# Reshaping a helical minibinder against LolB

The target is the outer membrane lipoprotein insertase LolB from Paraglaciecola, and the binder is a 90-residue miniprotein. Every structure and binding outcome here comes from computation, with nothing measured.

Target sequence: MFIFVLSSCATQQIPEVKLQIDVHQLKLAEQKNWLLKGKIGFKSDTKKQSANLRWQQSFSEYQLNLTTIIGTSILKMFGSDQFSTLITDDDTYTDTNASILISRVTGWELPVESLQFWVKGQHGAYDQITLSEQGWVTQLIPDCNHCENWIIDYDDYQIVEDIWLPHKITLNNQSNNSQLLIKVNTWSLK

Starting design: MDLEEAKELFRRFKRAFRKFVEAMMQYFFEMRRFLREAREEGGDGEELEKAEKEFDEALREFMEFIQEFQRFFQAMEKLLKKEEEAEKNQ

Computed backbone of the complex, before any changes:
């Protein structure tokens, strides 16, 4: 019974040649336009929640949609480095800080501006990183204002249009023992 | 118009407003991508620069429009809640 599930997990792609971290990071940084479809889960001491996630990024601008398992809208957010607008069934909210809006509606602490880089496995200049034998980042400890309580773990790298991208991203918030898990079904880089 | 009719009209207006905001934000998102593609293809003429300026102004004005209606919605919600409590306390 469980053998079939384990067989699926054993098909992890591997590159022919070990990646060089600087080259891979440059490729990630060059991806200004992408679409992520998958699932996002939140877990804390007091609650567990999950949703389908659709995240379209275009340079610094993005559209983030959360829907229930049956496809009902939970929220839709449009944002940039200058504004964010969040729409629910009941209300519309605007703020320059997208993380405040997400927290107000969901209760999730999520550094939305940093997540656009972290979800791809992209790190900042002073971040601490751990590499796999294949040369991609498996753990990132950010070094930035208001984000040092985060630890990001990466798994299930797959090649997408000649770029290796993680398909399992776990964001651990050490300050409140909460976790966000993103499981990617598809990446589109157009 | 009685209280229940006022509450229902307000809910319907908020729903229509949300749909309008969603449609306009989607339009602005796609238009920004279009303008970026035009600039990357070497379109740096006076017409592109003017279109970019008009886009930025339109987006700024739309953000102000949203904010004005949010203030109105907050005031209306307070008023309706106050009237509902007054009716329950009679």
């Amino acid at each position: 019974m469980f053998i079939f599930v384990l067989s699926s997990c054993a098909t992890q792609q591997i590159p022919e040649v070990k990646l060089q971290i600087d080259v891979h990071q440059l490729k990630l940084a060059e991806q200004k336009n992408w679409l992520l479809k998958g699932k996002i889960g939140f877990k804390s001491d007091t609650k567990k929640q999950s949703a389908n996630l659709r995240w379209q990024q275009s340079f610094s601008e993005y559209q983030l949609n959360l829907t229930t398992i049956i496809g009902t809208s939970i929220l839709k957010m449009f944002g940039s480095d200058q504004f964010s607008t969040l729409i629910t069934d009941d209300d519309t909210y605007t703020d320059t800080n997208a993380s405040i809006l997400i927290s107000r509606v969901t209760g999730w602490e999520l550094p939305v501006e940093s997540l656009q880089f972290w979800v791809k496995g992209q790190h900042g200049a002073y971040d601490q990183i751990t590499l796999s034998e294949q040369g991609w980042v498996t753990q990132l400890i950010p070094d930035c204002n208001h984000c040092e309580n985060w630890i990001i773990d990466y798994d299930d790298y797959q090649i997408v249009e000649d770029i290796w991208l993680p398909h399992k991203i776990t964001l651990n918030n050490q300050s409140n023992n909460s976790q966000l898990l993103i499981k990617v079904n598809t990446w589109s880089l157009k | 118009m009685d209280l229940e009719e006022a509450k229902e009209l307000f809910r319907r207006f908020k729903r229509a407003f949300r749909k309008f905001v969603e449609a306009m934000m989607q339009y602005f998102f796609e238009m920004r991508r279009f303008l970026r593609e035009a600039r990357e293809e070497g379109g740096d003429g006076e017409e592109l620069e003017k279109a970019e300026k008009e886009f930025d102004e339109a987006l700024r004005e739309f953000m102000e429009f949203i904010q004005e209606f949010q203030r109105f919605f907050q005031a209306m919600e307070k008023l309706l809640k106050k009237e509902e409590e007054a009716e329950k306390n009679q």

The binder lays two helices across the target's strands and adjoining loops. On helix 1, R18 meets the target's acidic D89–D91 loop, E22 and R32 pair with target K76 and E61, M25 rests on target F78 and F83, and F29 lies over target Q56, E61 and Y62. On helix 2, L59 and M63 meet target F83, while Q70 hydrogen-bonds to target T92 and T94.

All changes are to the binder. Each round modifies the template, meaning the best design so far, and is judged against it.

## Round 1

Seemingly, the Q26→N, Q70→W variant has a far lower predicted affinity than the template. N26 keeps the contacts with target Q63 and F78. W70, however, only grazes target T92, giving up the hydrogen bonds to its backbone and to T94. That loss is the likelier cause, though the changes are not tested separately.

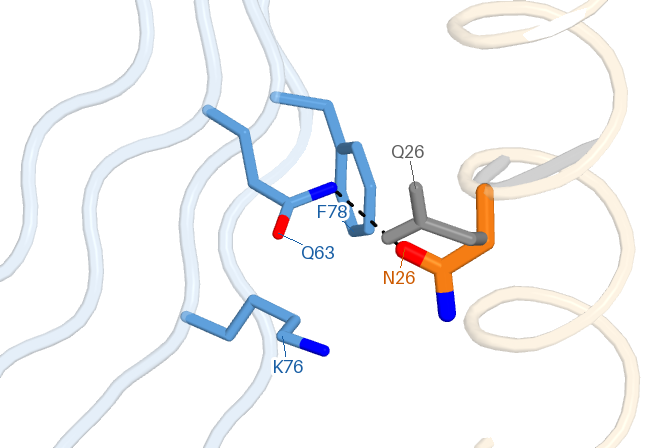
Q26→N beside target Q63, K76 and F78, with the old side chain gray, the new one orange and target residues blue. Only one of the repeated predictions is pictured each time, with dashes for its possible hydrogen bonds; the text counts only contacts that most of the models share.

## Round 2

Versus the template, K14→Y with R18→K is predicted to bind worse. Y14 gains hydrogen bonds to target D91 and the T92 backbone. K18 keeps its bond to the target's D89 backbone but loses those to T88 and D90, along with the I87 contact. Lysine may be unable to replace arginine's broad fan of donors.

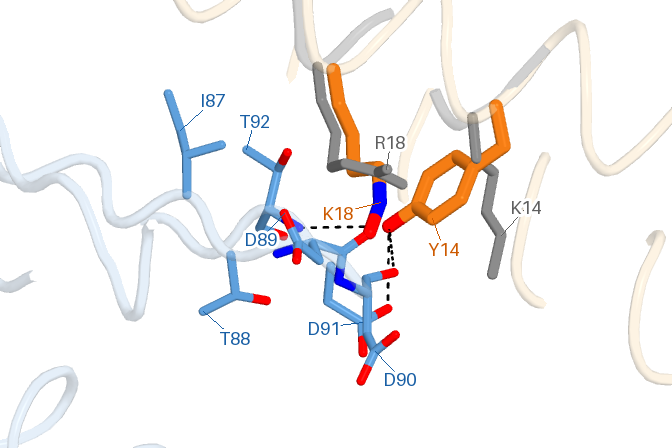
R18→K and K14→Y along target residues I87 to T92.

## Round 3

Flagging F29→W with L59→F: probably tighter than the template, by prediction. The larger W29 ring retains target Q56, E61 and Y62 and extends to S58 and Q63, while binder F59 meets target F83 as leucine did. Binder R15 also gains a salt bridge to target D90. Wider coverage by tryptophan plausibly helps, and the pair becomes the template.

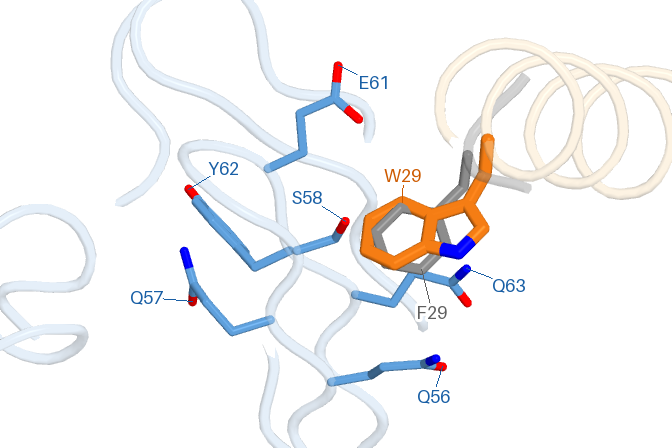
F29→W among target Q56, Q57, S58, E61, Y62 and Q63.

## Round 4

When K50→E and M63→L are introduced, the modelled complex is about as tight as before. Position 50 lies off the interface, and L63 keeps target F83 but lets go of T94, which binder Q67 now touches. Binder K14 and R15 lose their salt bridges to target D91 and D90 without evident cost. The template stays.

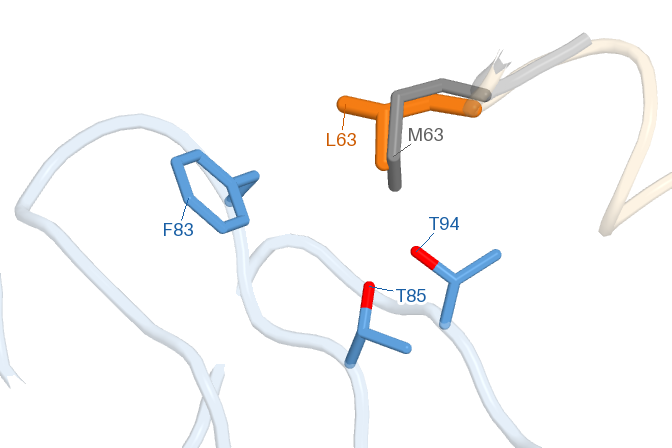
M63→L near target F83, T85 and T94.

## Round 5

With Q26→V and Q67→V in place, predicted binding falls. V26 touches target F78 but cannot hydrogen-bond to Q63, and V67 loses a faint contact with target T94. Binder I66 and Q70 lose contacts with T94 too, so the cost could come from either helix.

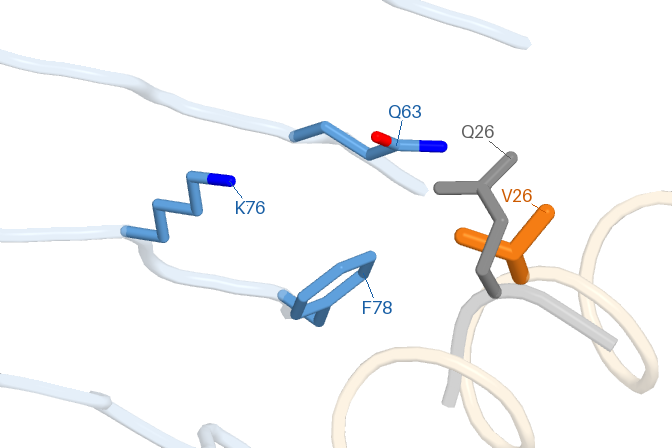
Q26→V near target Q63, K76 and F78.

## Round 6

With R33→Q, F59→L and E83→Q, the binder may well hold the target just as before, the model suggests. Q33 adds a hydrogen bond to target S58, L59 slips off target F83, and binder Q83 stays clear of the interface. The phenylalanine added in round 3 looks dispensable, but the template is unchanged.

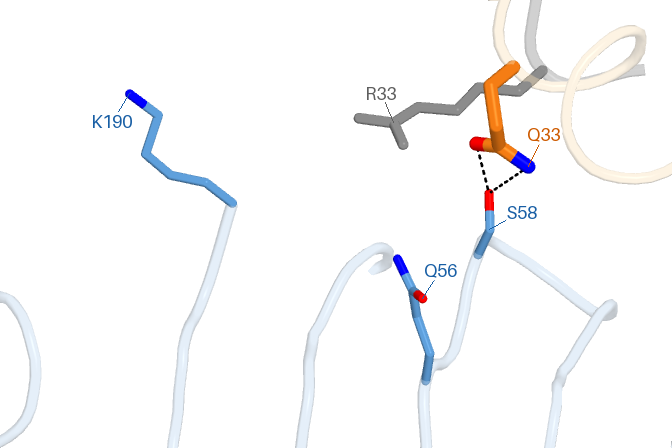
R33→Q with target Q56, S58 and K190.

## Round 7

The K14→E, F59→I variant's computed affinity appears far lower than the template's. Binder I59 still meets target F83. E14 loses the salt bridge to target D91 and brings negative charge toward an acidic loop, while binder R15 parts from target D90. Repulsion is a reasonable suspect, though isoleucine may contribute.

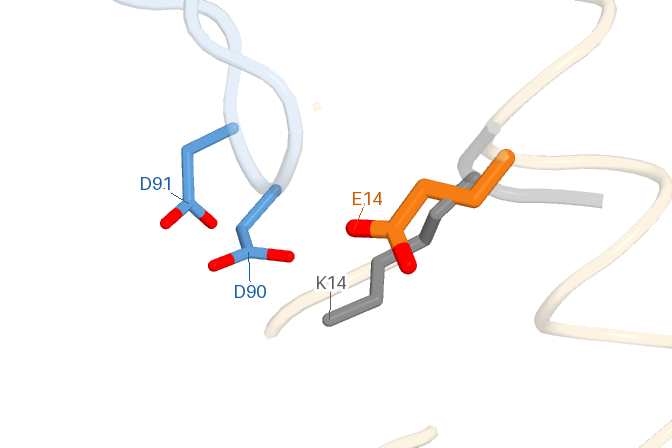
K14→E near target D90 and D91.

## Round 8

Against the template, W29→H with Q70→N is expected to bind much worse. H29 trades tryptophan's broad coverage for a hydrogen bond to target E61. The shorter N70 still reaches the target's T92 backbone, but not Y93 or T94. Both changes shrink the contact surface, and their costs cannot be separated.

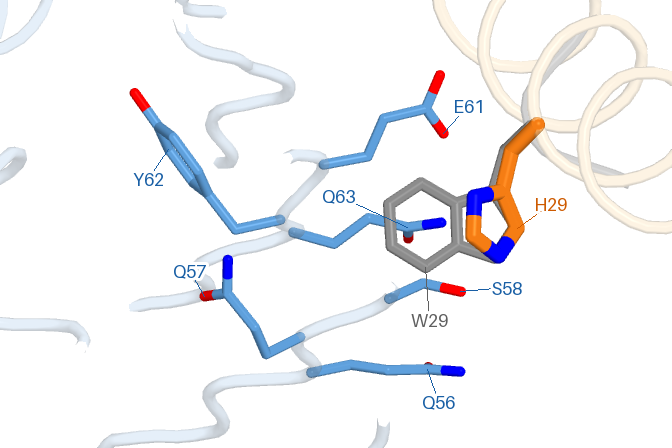
W29→H over target Q56, Q57, S58, E61, Y62 and Q63.

## Round 9

Flagging K14→L with R36→K: probably much looser than the template in the model. L14 cannot pair with target D91, and K36 stays against target F59 but loses the hydrogen bond to S58. Polar contacts thus disappear at both ends of the helix 1 interface, which may explain the drop.

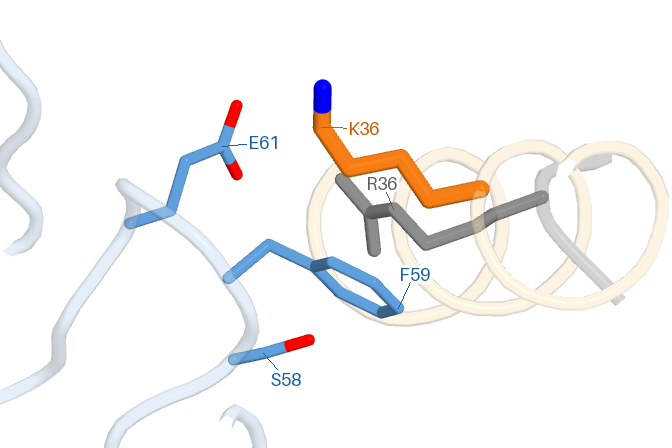
R36→K beside target S58, F59 and E61.

## Round 10

When K19→D, F59→L and M63→L are introduced, the predicted complex is tighter. Both leucines sit against target F83, and D19 makes no lasting contact. Binder R18 gains target T92 but loses its bond to the T88 backbone, and Q67 settles against target T94.

Each leucine has already appeared in a neutral round, so the gain might reflect their pairing or the new aspartate; the contacts do not settle it. All three changes enter the template.

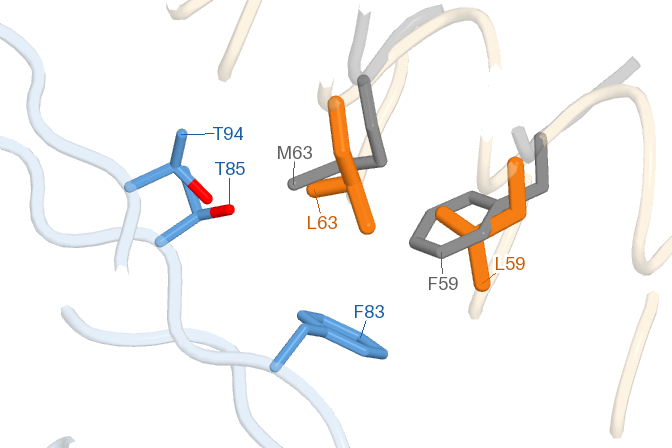
M63→L and F59→L near target F83, T85 and T94.

## Round 11

With M25→V and I66→N in place, modelled binding falls. Methionine spans target F78, F83 and T85, whereas valine reaches only F78. Polar N66 merely brushes target T85 and T94, replacing isoleucine's firmer contact with T94. Both changes probably thin the hydrophobic center of the interface.

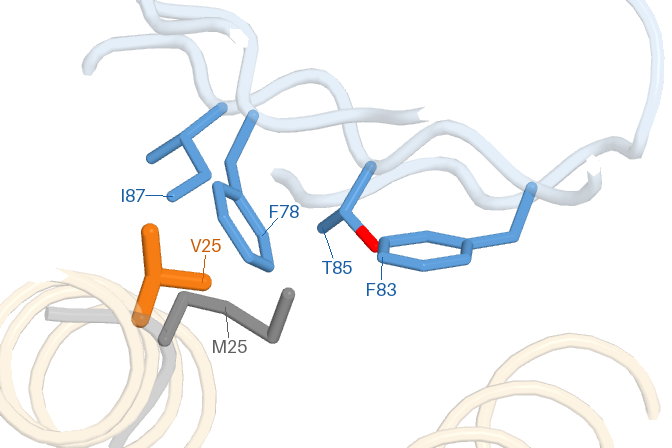
M25→V facing target F78, F83, T85 and I87.

## Round 12

With R11→K and R32→K, the binder is expected to hold the target much as before. Position 11 stays off the target, and K32 remains against target E61 without the salt bridge. That bridge seems expendable here, and the template stands.

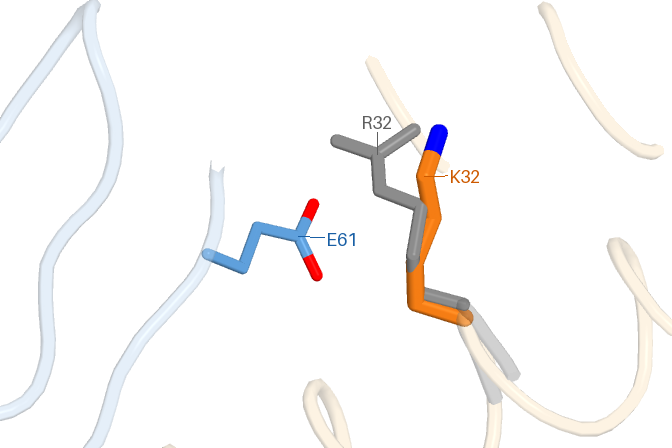
R32→K beside target E61.

## Round 13

Seemingly, the R33→Q, D56→E, K88→N variant has about the same predicted affinity as the template. Q33 again hydrogen-bonds to target S58, while binder positions 56 and 88 remain away from the target. The extra bond brings no evident benefit, and the changes are not kept.

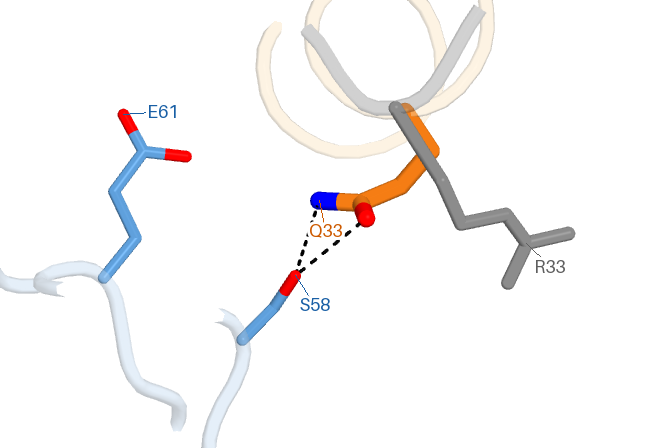
R33→Q near target S58 and E61.

## Round 14

Versus the template, R11→K with G45→P is predicted to bind about equally well. Neither position engages the target, and the binder's loop appears to tolerate proline at 45. The template stays.

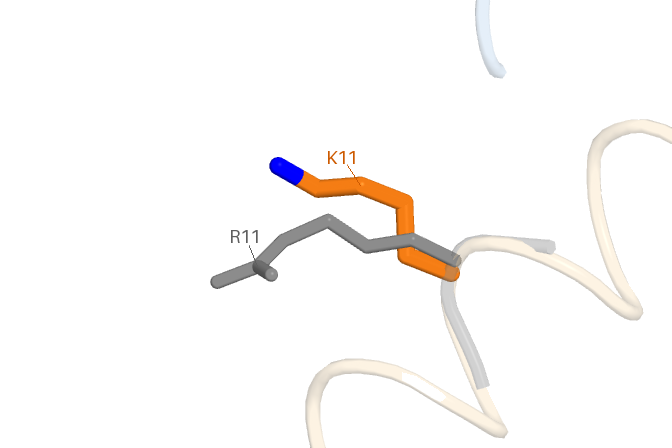
R11→K, with no target residue close enough to draw.

## Round 15

Flagging R18→Y with Q70→L: probably far looser than the template, with no reliable binding arrangement predicted. In the template, R18 and Q70 hydrogen-bond to the target backbone at D89 and at T92 and T94, respectively. Removing both may unmoor this end of the binder, but the new contacts cannot be assessed.

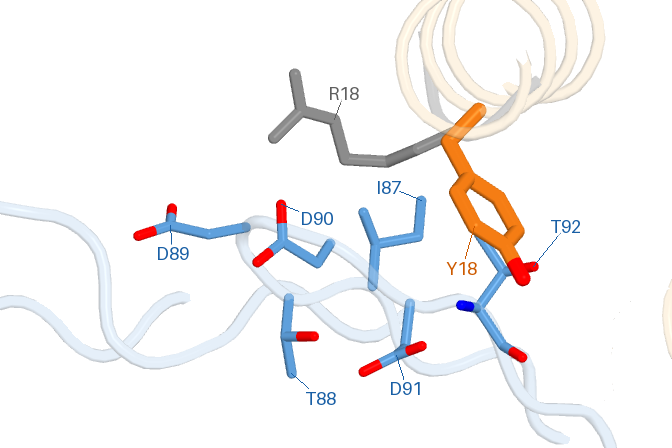
R18→Y near target residues I87 to T92, with the variant laid onto the earlier design's pose.

## Round 16

When R11→K, R33→Q and Q74→E are introduced, the computed complex is essentially no different in strength. K11 skims target D90, Q33 bonds to target S58 once more, and E74 does not engage. These peripheral changes are not carried forward.

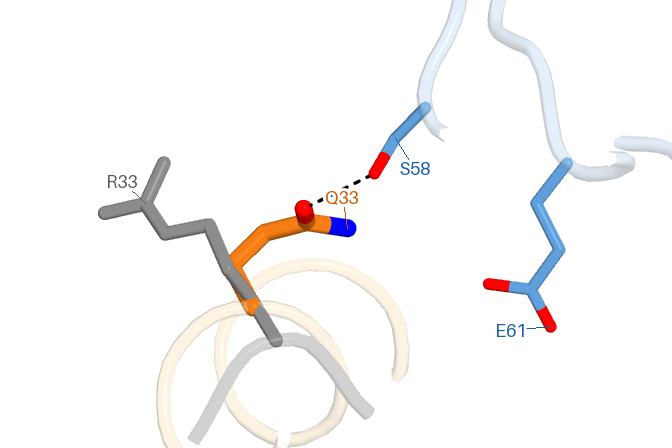
R33→Q alongside target S58 and E61.

## Round 17

With E22→Q and R32→A in place, predicted binding falls. Q22 still touches target K76 and I87 but loses the salt bridge, and A32 scarcely reaches target E61, which pairs with binder R36 instead. Since round 12 tolerates losing the bridge at 32, the cost more likely reflects the missing charge at 22 or the missing bulk at 32.

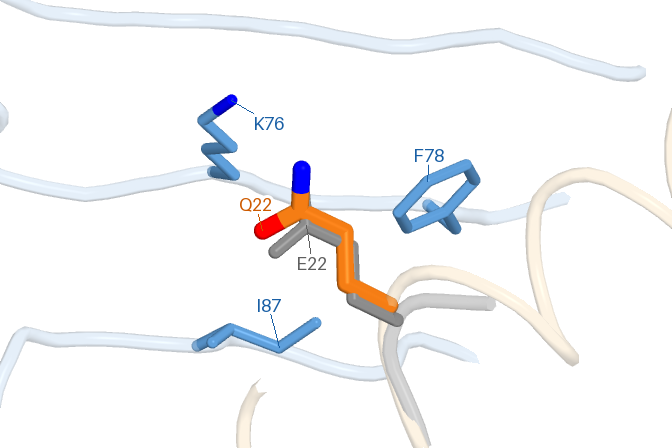
E22→Q near target K76, F78 and I87.

## Round 18

With F17→M, Q26→E and L59→Q, the binder may well grip the target less avidly, according to the model. M17 loses a light touch on target T92, and polar Q59 largely withdraws from target F83. E26 exchanges the hydrogen bond to target Q63 for a salt bridge to K76 and contact with F78, evidently not enough to compensate.

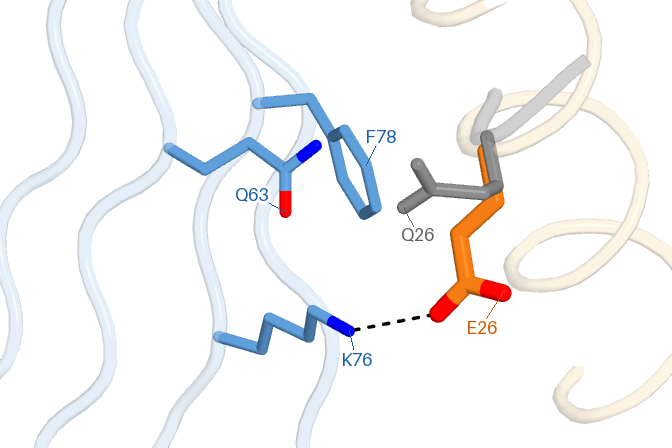
Q26→E among target Q63, K76 and F78.

## The final design

The round 10 template is the best overall and is predicted to bind better than the start. It carries K19→D, F29→W and M63→L, with position 59 back to leucine.

Final sequence: MDLEEAKELFRRFKRAFRDFVEAMMQYFWEMRRFLREAREEGGDGEELEKAEKEFDEALREFLEFIQEFQRFFQAMEKLLKKEEEAEKNQ

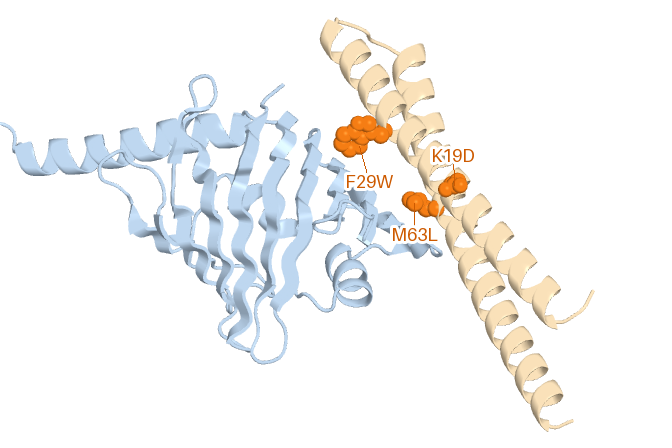
The whole final complex, with the target pale blue, the binder pale orange and side chains that differ from the start as orange spheres.

## What this target wants

The predictions favor a hydrophobic center with polar anchors around it, although grouped changes make each position's role an inference. In the center, they favor tryptophan at binder position 29 over the target's Q56–Q63 strands, a long methionine at 25 across target F78, F83 and T85, leucines at 59 and 63 against target F83, and isoleucine at 66 against target T94.

Around it, they favor binder K14 and R18 toward the target's acidic loop, Q70 along the target's T92–T94 backbone, E22 opposite target K76, Q26 beside target Q63 and R36 at target S58. Arginine or lysine serves at 32, and binder positions 11, 33 and 45 tolerate the substitutions tried.

The predictions argue against shrinking central side chains or making them polar, placing negative charge at 14, and replacing R18 or Q70. A new hydrogen bond or salt bridge at the rim is not, by itself, a sign of tighter predicted binding.